Interviewer: We start with a nanobody against CyaY, an iron-sulfur cluster assembly protein from Myxococcota. How does it sit on the target?

The target sequence is: MDESRYQALADTALRAIENLLADVDAEVVDPERAGDVLTLTFASGKKAVINTQRPTRQIWVAANARAWHFSYDEATSRWLDDKGQGIELVAQIVAIVKESAGVELRVS

The starting nanobody is: QVQLVESGGGLVQPGGSLRLSCAASGFTFSSYDMSWVRQAPGEGFEWVSSIDKDGNIYDGDSAKGRFTTSRDDAKNTLYLQMSNLQPEDTGVYYCATSFRVEEVWMFRSWGQGTQVTVSS

Co-folded model of the target and the binder:
Amino acid sequence: MDESRYQALADTALRAIENLLADVDAEVVDPERAGDVLTLTFASGKKAVINTQRPTRQIWVAANARAWHFSYDEATSRWLDDKGQGIELVAQIVAIVKESAGVELRVS
Amino acid sequence: QVQLVESGGGLVQPGGSLRLSCAASGFTFSSYDMSWVRQAPGEGFEWVSSIDKDGNIYDGDSAKGRFTTSRDDAKNTLYLQMSNLQPEDTGVYYCATSFRVEEVWMFRSWGQGTQVTVSS
């Protein structure tokens, strides 16, 4: 995958996550984006970090002392984990937010 | 405009040593945590080691006992001294600006990488 296509797909993914959280009270989950890094801060002070990784062509997620690496699957147009477990990026973010803030995000 | 340029890679025999350098420009080097990350042919990326802005060193499993990470803030340079190299250490070595999320290292700006080849 060339760099410009990766950047477009990755930016689209981060914007989708931001939009998913747009109507959630910032005191419950506060998303802040700084370029290639999207940080979700929970009421507890804990964080989930979503970071684009140009050299790997991946999106990396770190939360609760765990990490996930997602690669774009051209066949399904989805960001899937690189361990073959079928974990999709947005679904993992929904799970993290539910675990960390007790909020169930709606994915259309 | 963060710029990171790795150098010092090359071909070595098993048991050999190399010293990698990463020249940094376009940012205040002394204010950033820095990391080494590598990729073997056909493999994913592996975190090698990190050094925070206070000089504390964090080693991944592949680095422990064999590799030493250091920084020279006056020269804006990150170093990796590698010893007792083995064929499984073959790969491209990247330096990156980094940050820590609990026990997980995350990376932002990357260099182009330098090739290390350990031939048996």
């Amino acid at each position: 995958m060339d760099e410009s296509r990766y950047q477009a797909l990755a930016d689209t993914a981060l914007r989708a996550i931001e939009n998913l959280l747009a109507d959630v009270d910032a005191e419950v989950v506060d998303p802040e984006r700084a370029g290639d890094v999207l940080t979700l801060t929970f009421a507890s002070g804990k964080k989930a970090v979503i970071n684009t990784q140009r050299p790997t062509r991946q999106i990396w997620v770190a939360a609760n002392a765990r990490a996930w690496h997602f690669s774009y699957d051209e066949a399904t147009s989805r960001w899937l984990d690189d361990k073959g477990q079928g974990i999709e990026l947005v679904a993992q973010i929904v799970a993290i937010v539910k675990e960390s803030a007790g909020v169930e995000l709606r994915v259309s | 405009q963060v710029q990171l340029v790795e150098s010092g890679g090359g071909l070595v025999q098993p048991g050999g040593s190399l010293r990698l350098s990463c020249a940094a420009s376009g940012f205040t080097f002394s204010s950033y945590d820095m990391s080494w990350v590598r990729q073997a042919p056909g493999e994913g990326f592996e975190w090698v080691s990190s050094i925070d802005k206070d000089g504390n060193i964090y080693d991944g499993d592949s680095a422990k006992g064999r590799f030493t990470t250091s920084r020279d803030d006056a020269k804006n340079t990150l170093y990796l001294q590698m010893s007792n190299l083995q064929p499984e250490d073959t790969g491209v070595y990247y330096c990156a600006t980094s940050f820590r999320v609990e026990e997980v290292w995350m990376f932002r700006s990357w260099g182009q990488g330098t090739q290390v080849t350990v031939s048996s």

Designer: All structures and binding effects here are computed, not measured. Numbering runs sequentially along each chain, without an antibody scheme.

The binder lays CDR3 across the target's strands. Its F99 rests on V37 and V49, V101 on V49 and A62, V104 on A62, A65 and A67, and M106 on N51, W60 and A62. F107 lies against W60, and R108 against V37. Hydrogen bonds join the binder's E102, F107 and R108 to the target's A65, Q53 and A34, respectively. From the framework, F45 meets the helical P55 and T56, while W110 touches P55 and hydrogen-bonds to Q53.

Interviewer: What happens with the CDR3 replacements E102→M, V104→A and F107→D?

Designer: The calculation strongly disfavors this mutant and finds no reliable placement for it. Previously, E102 bonded to the target's A65 backbone, V104 covered a patch of alanines, and F107 lay against W60. Putting a charge beside that tryptophan may be costly, but the three effects can't be separated. The starting design remains our template, meaning the best so far.

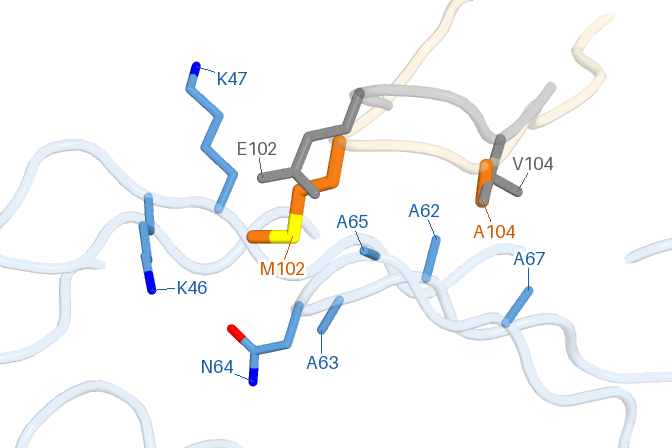
E102→M and V104→A near the target's N64, A65 and A67, with old side chains gray, new ones orange and target residues blue. Only one of the repeated predictions is pictured each time, with dashes for its possible hydrogen bonds; a bond that most other predictions lack is treated as absent in the text.

Interviewer: And F99→Y, E102→Q and F107→V?

Designer: This mutant is strongly favored and becomes the template. Y99 keeps the target's V49, gives up V37 and gains a hydrogen bond to N51, plausibly through its added hydroxyl. Q102 leaves N64 and A65 to graze K46 and K47. The smaller V107 preserves both the W60 contact and the backbone bond to Q53.

Elsewhere, the binder's F45 trades P55 for Q58, W60 and a backbone bond to H69, and R108 loses its bond to A34. The binder seems to settle differently, and no single replacement can take the credit.

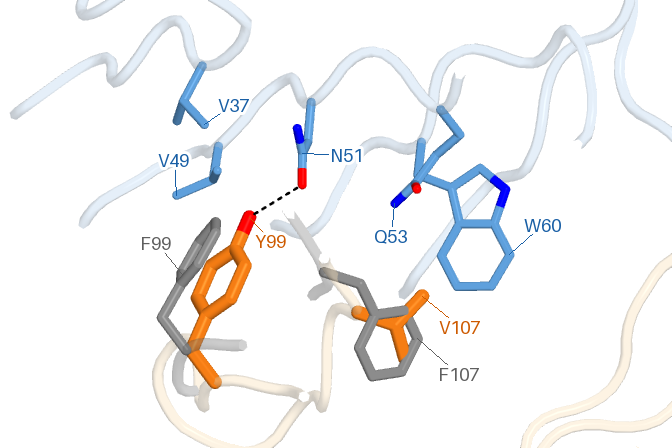
F107→V and F99→Y with the target's V49, N51, Q53 and W60.

Interviewer: How does V104→K do on that template?

Designer: It is heavily disfavored, with no dependable binding position predicted. The valine sits against the target's A62, A65, R66 and A67. A long, positive lysine probably suits neither the shallow alanine surface nor the neighboring arginine.

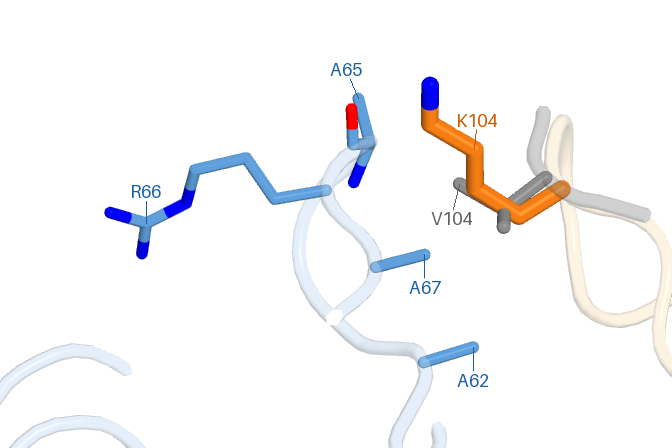
V104→K beside the target's A62, A65, R66 and A67.

Interviewer: What about R108→Y, toward the end of CDR3?

Designer: The calculation disfavors it. Arginine only brushes the target's V37, N51 and Q53, and tyrosine brushes V37 and Q53. The ring finds no substantial packing, though such faint contacts say little about the decline.

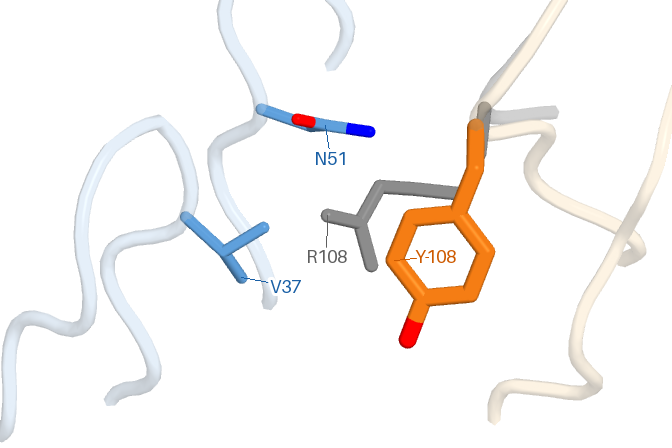
R108→Y near the target's V37 and N51.

Interviewer: V101→I adds just one carbon. What follows?

Designer: It is disfavored by a wide margin. Isoleucine touches the target's V49 and A62 just as valine does, but the binder's Y99 loses its contact with V49. My inference is that space there is tight, and extra bulk displaces a neighbor.

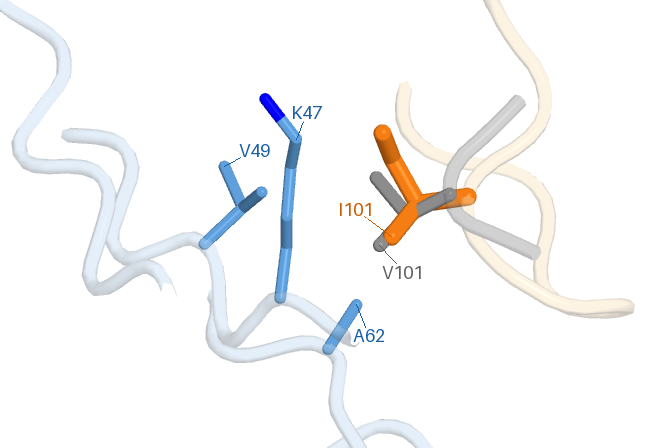
V101→I with the target's K47, V49 and A62.

Interviewer: And R108→M?

Designer: That mutant is strongly disfavored. Of arginine's light contacts with the target's V37, N51 and Q53, methionine retains only Q53. It keeps a flexible chain and drops the charge, but these contacts don't explain so large an effect.

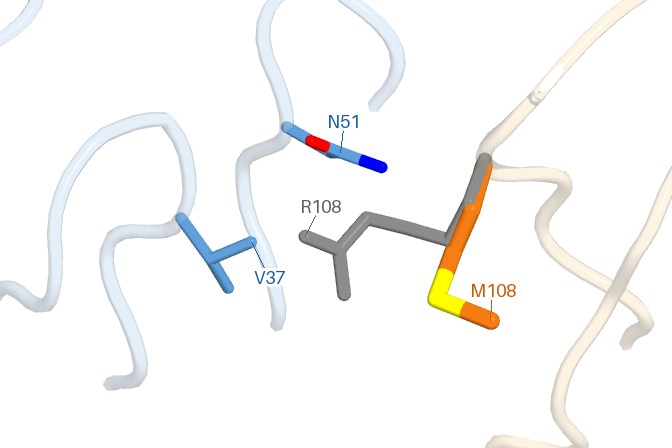
R108→M near the target's V37 and N51.

Interviewer: What does V104→A do by itself?

Designer: The calculation is essentially indifferent, so the template keeps valine. Alanine still meets the target's A65 and R66 but no longer reaches A62 or A67. The binder's Q102 gains contact with K46, and M106 with V49 and N51. Against that, M106 loses A62 and Y99 loses its hydrogen bond to N51. The gains and losses appear to cancel.

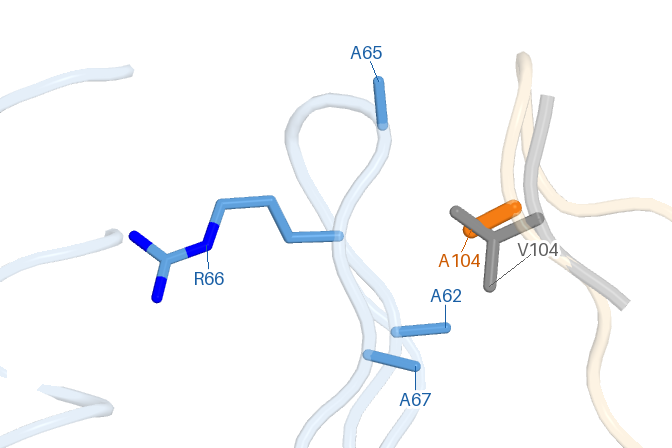
V104→A beside the target's A62, A65, R66 and A67.

Interviewer: Next door, how does E103→W fare?

Designer: It is sharply disfavored. Glutamate leans on A65, in a target loop, whereas tryptophan makes no lasting contact with the target. A large hydrophobic ring presumably offers little when it has no surface to lie against.

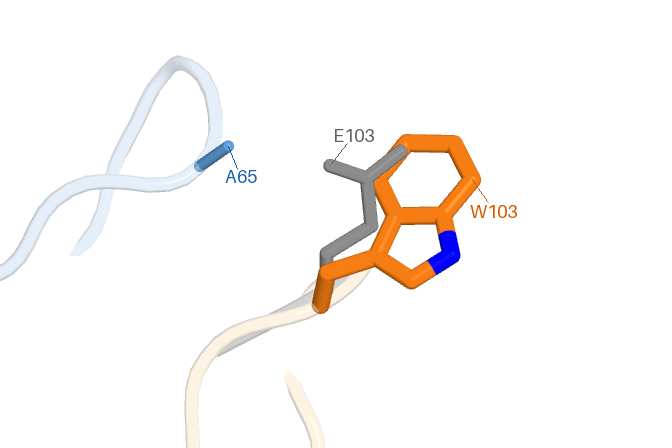
E103→W near the target's A65.

Interviewer: Suppose we combine E103→D, V104→I and R108→A.

Designer: The combination is strongly disfavored by the calculation. Aspartate keeps the charge but loses the target's A65, perhaps because it is shorter. I104 has the same partners as valine, and A108 merely skims Q53. The framework's F45 also loses a backbone bond to the target's K83. Any of the three replacements could contribute.

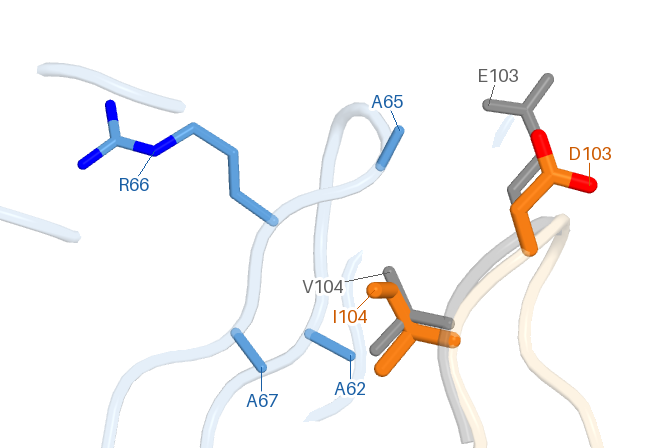
V104→I and E103→D with the target's A62, A65, R66 and A67.

Interviewer: What of Y99→W, M106→H and R108→K?

Designer: These are heavily disfavored together, and the model cannot place the binder with confidence. In the template, Y99 bonds to the target's N51, and M106 stretches over W60, V61 and A62. Tryptophan lacks the hydroxyl, and histidine is stiffer and more polar than methionine. Either could matter, and lysine's effect at the lightly touching 108 is unresolved.

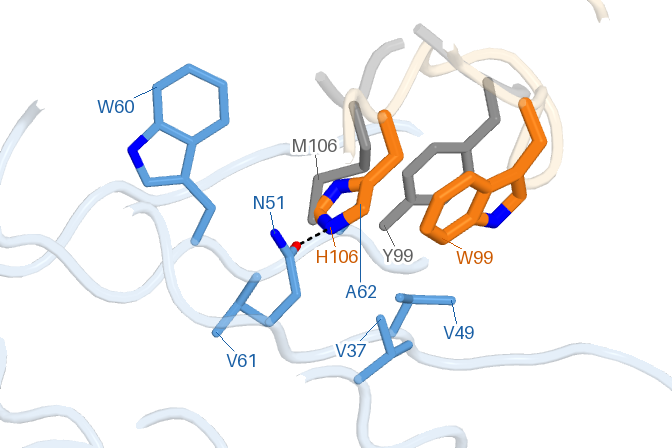
M106→H and Y99→W with the target's V49, N51, W60, V61 and A62.

Interviewer: And E103→D with V107→T and R108→Y?

Designer: The calculation strongly disfavors this mutant, leaving its position uncertain. Threonine resembles valine in shape but adds polarity where V107 meets the target's W60. It may not be the cause, since E103→D could sacrifice the A65 contact and R108→Y is already disfavored alone.

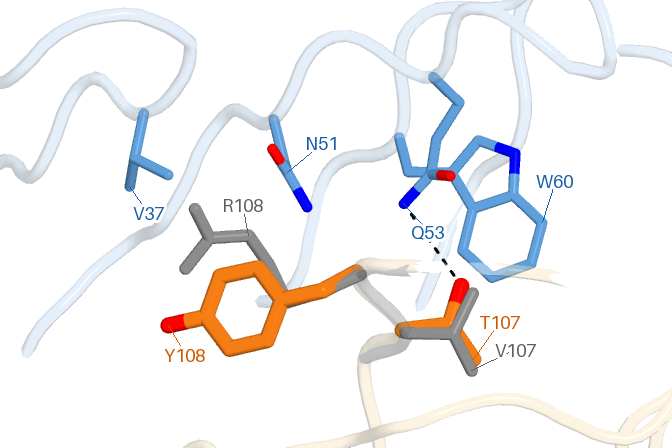
V107→T and R108→Y near the target's V37, N51, Q53 and W60.

Interviewer: How about Y99→I, V101→F and R108→K?

Designer: That set is disfavored by a large margin, with no trustworthy complex predicted. Isoleucine's side chain cannot reproduce Y99's hydrogen bond to the target's N51. Phenylalanine adds bulk over V49 and A62, where even isoleucine at 101 does poorly. Crowding is plausible, though nothing here isolates it.

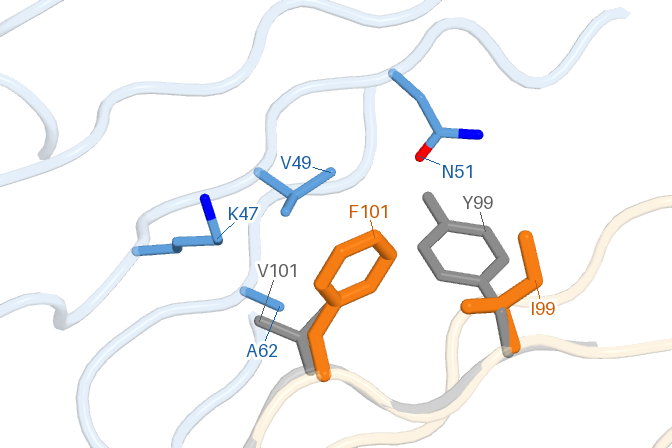
V101→F and Y99→I with the target's K47, V49, N51 and A62.

Interviewer: What does the calculation make of V104→T?

Designer: It favors this mutant, which becomes the template. Threonine keeps the target's A62, A65 and R66 and lets go of A67. As with alanine, the binder's Q102 gains K46, and M106 gains V49 and N51. This time, Y99 keeps its bond to N51 and M106 stays on A62. I infer that a compact, partly polar side chain lets the loop settle while still filling the space.

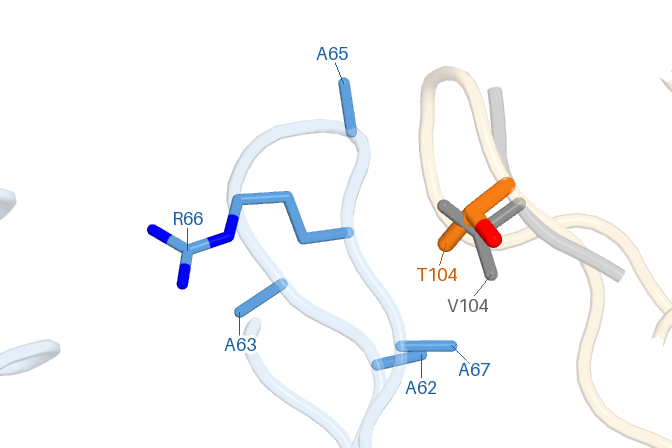
V104→T beside the target's A62, A65, R66 and A67.

Interviewer: And R108→S on that background?

Designer: Serine is favored, and the template now carries it too. Both arginine and serine make only glancing contact with the target's N51 and Q53, so the contacts don't account for the gain. A small polar residue may simply be easier to accommodate at this end of the loop.

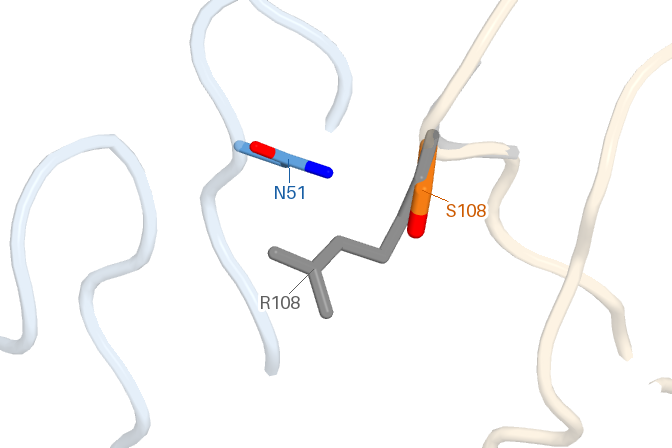
R108→S near the target's N51.

Interviewer: What comes of Y99→D, E103→L and S108→T?

Designer: This mutant is strongly disfavored, and no convincing binding arrangement emerges. Aspartate replaces the ring that covers the target's V49 and bonds to N51 with a short, charged group. Leucine removes the charge beside A65, and threonine enlarges a residue that hardly meets the target. Their shares of the loss are unknown.

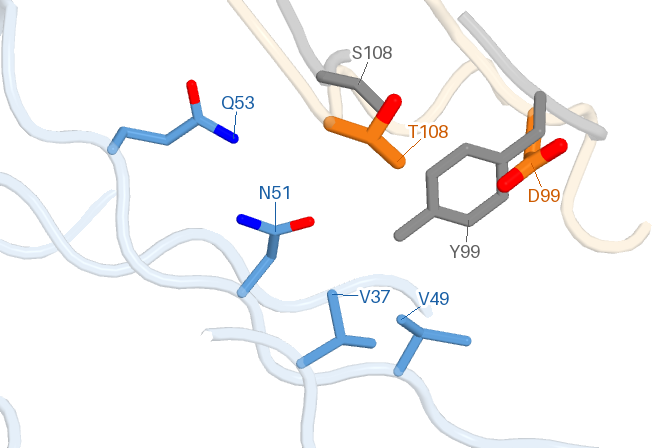
Y99→D and S108→T with the target's V37, V49, N51 and Q53.

Interviewer: How does Q102→W turn out?

Designer: The calculation disfavors it heavily. In the current template, glutamine rests against the target's K46 and hydrogen-bonds to the backbone of K47. Tryptophan touches G45 and K46 but loses that bond, which suggests that the polar link is worth more here than a broad ring.

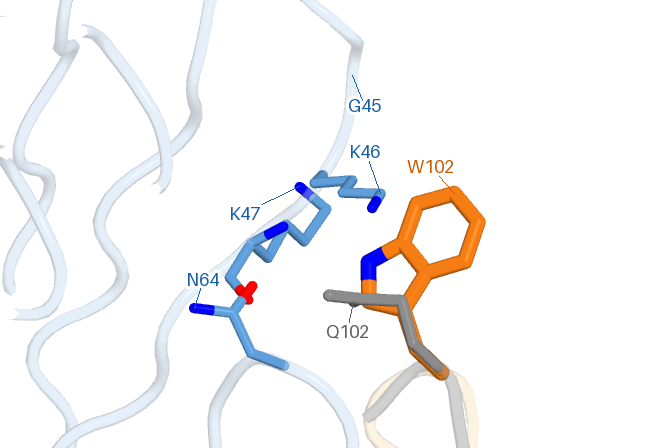
Q102→W with the target's G45, K46 and K47.

Interviewer: And S108→T alone?

Designer: It is disfavored, so serine stays. Threonine grazes the target's N51 and Q53 just as serine does, yet the binder's Y99 loses both its V49 contact and its bond to N51. The extra methyl group may disturb the loop enough to move that tyrosine.

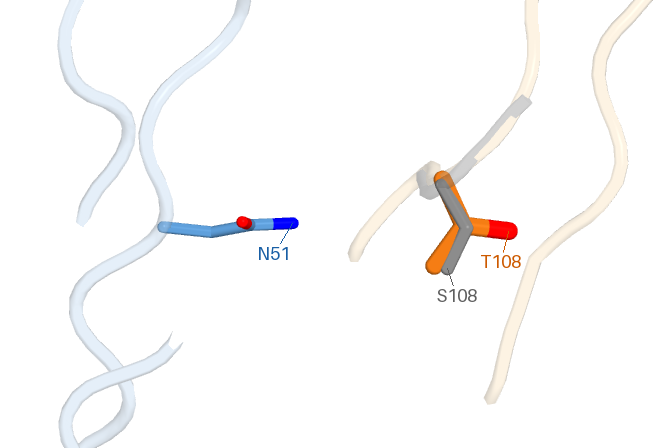
S108→T near the target's N51.

Interviewer: Which design comes out best overall?

Designer: The one carrying F99→Y, E102→Q, V104→T, F107→V and R108→S. The calculation strongly favors it over the start and is confident about its interface.

Its sequence is: QVQLVESGGGLVQPGGSLRLSCAASGFTFSSYDMSWVRQAPGEGFEWVSSIDKDGNIYDGDSAKGRFTTSRDDAKNTLYLQMSNLQPEDTGVYYCATSYRVQETWMVSSWGQGTQVTVSS

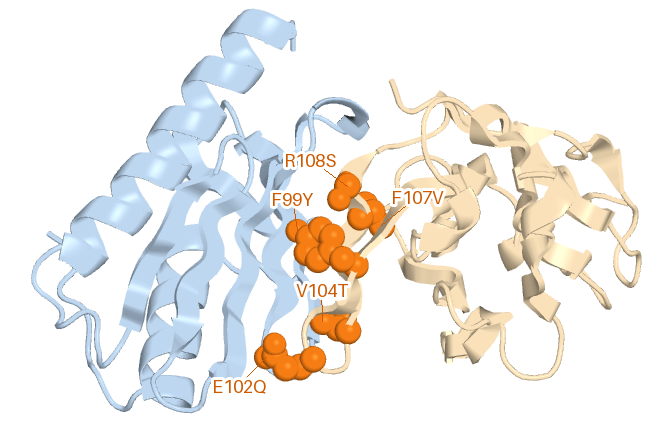
The whole final complex, with the target pale blue, the binder pale orange and side chains that differ from the start as orange spheres.

Interviewer: So what does this target want from a binder?

Designer: The predictions favor a closely fitted CDR3 across its strands. At the center, the binder's Y99 offers a ring to the target's V49 and a hydrogen bond to N51. A compact hydrophobic V101 covers V49 and A62, and flexible M106 spans V49, N51 and W60 through A62. V107 meets W60 while its backbone bonds to N51 and Q53. The choices at 99, 106 and 107 are less certain, because they change only in combinations.

Around that center, the predictions favor glutamine at 102 for the target's K47 backbone, glutamate at 103 against A65, threonine at 104 on A62 and A65, and serine at 108, despite its faint contacts.

The unchanged framework contributes too. The binder's F45 lies against T56, Q58 and W60, with backbone bonds to H69, D82 and K83. Its G44 bonds to D82, and W110 bonds to Q53 while touching P55, T56 and W60.

The predictions argue against extra bulk at 101, tryptophan at 102 or 103, lysine at 104, and tyrosine, methionine or even threonine at 108. They favor side chains that fit this surface while leaving their neighbors' contacts intact.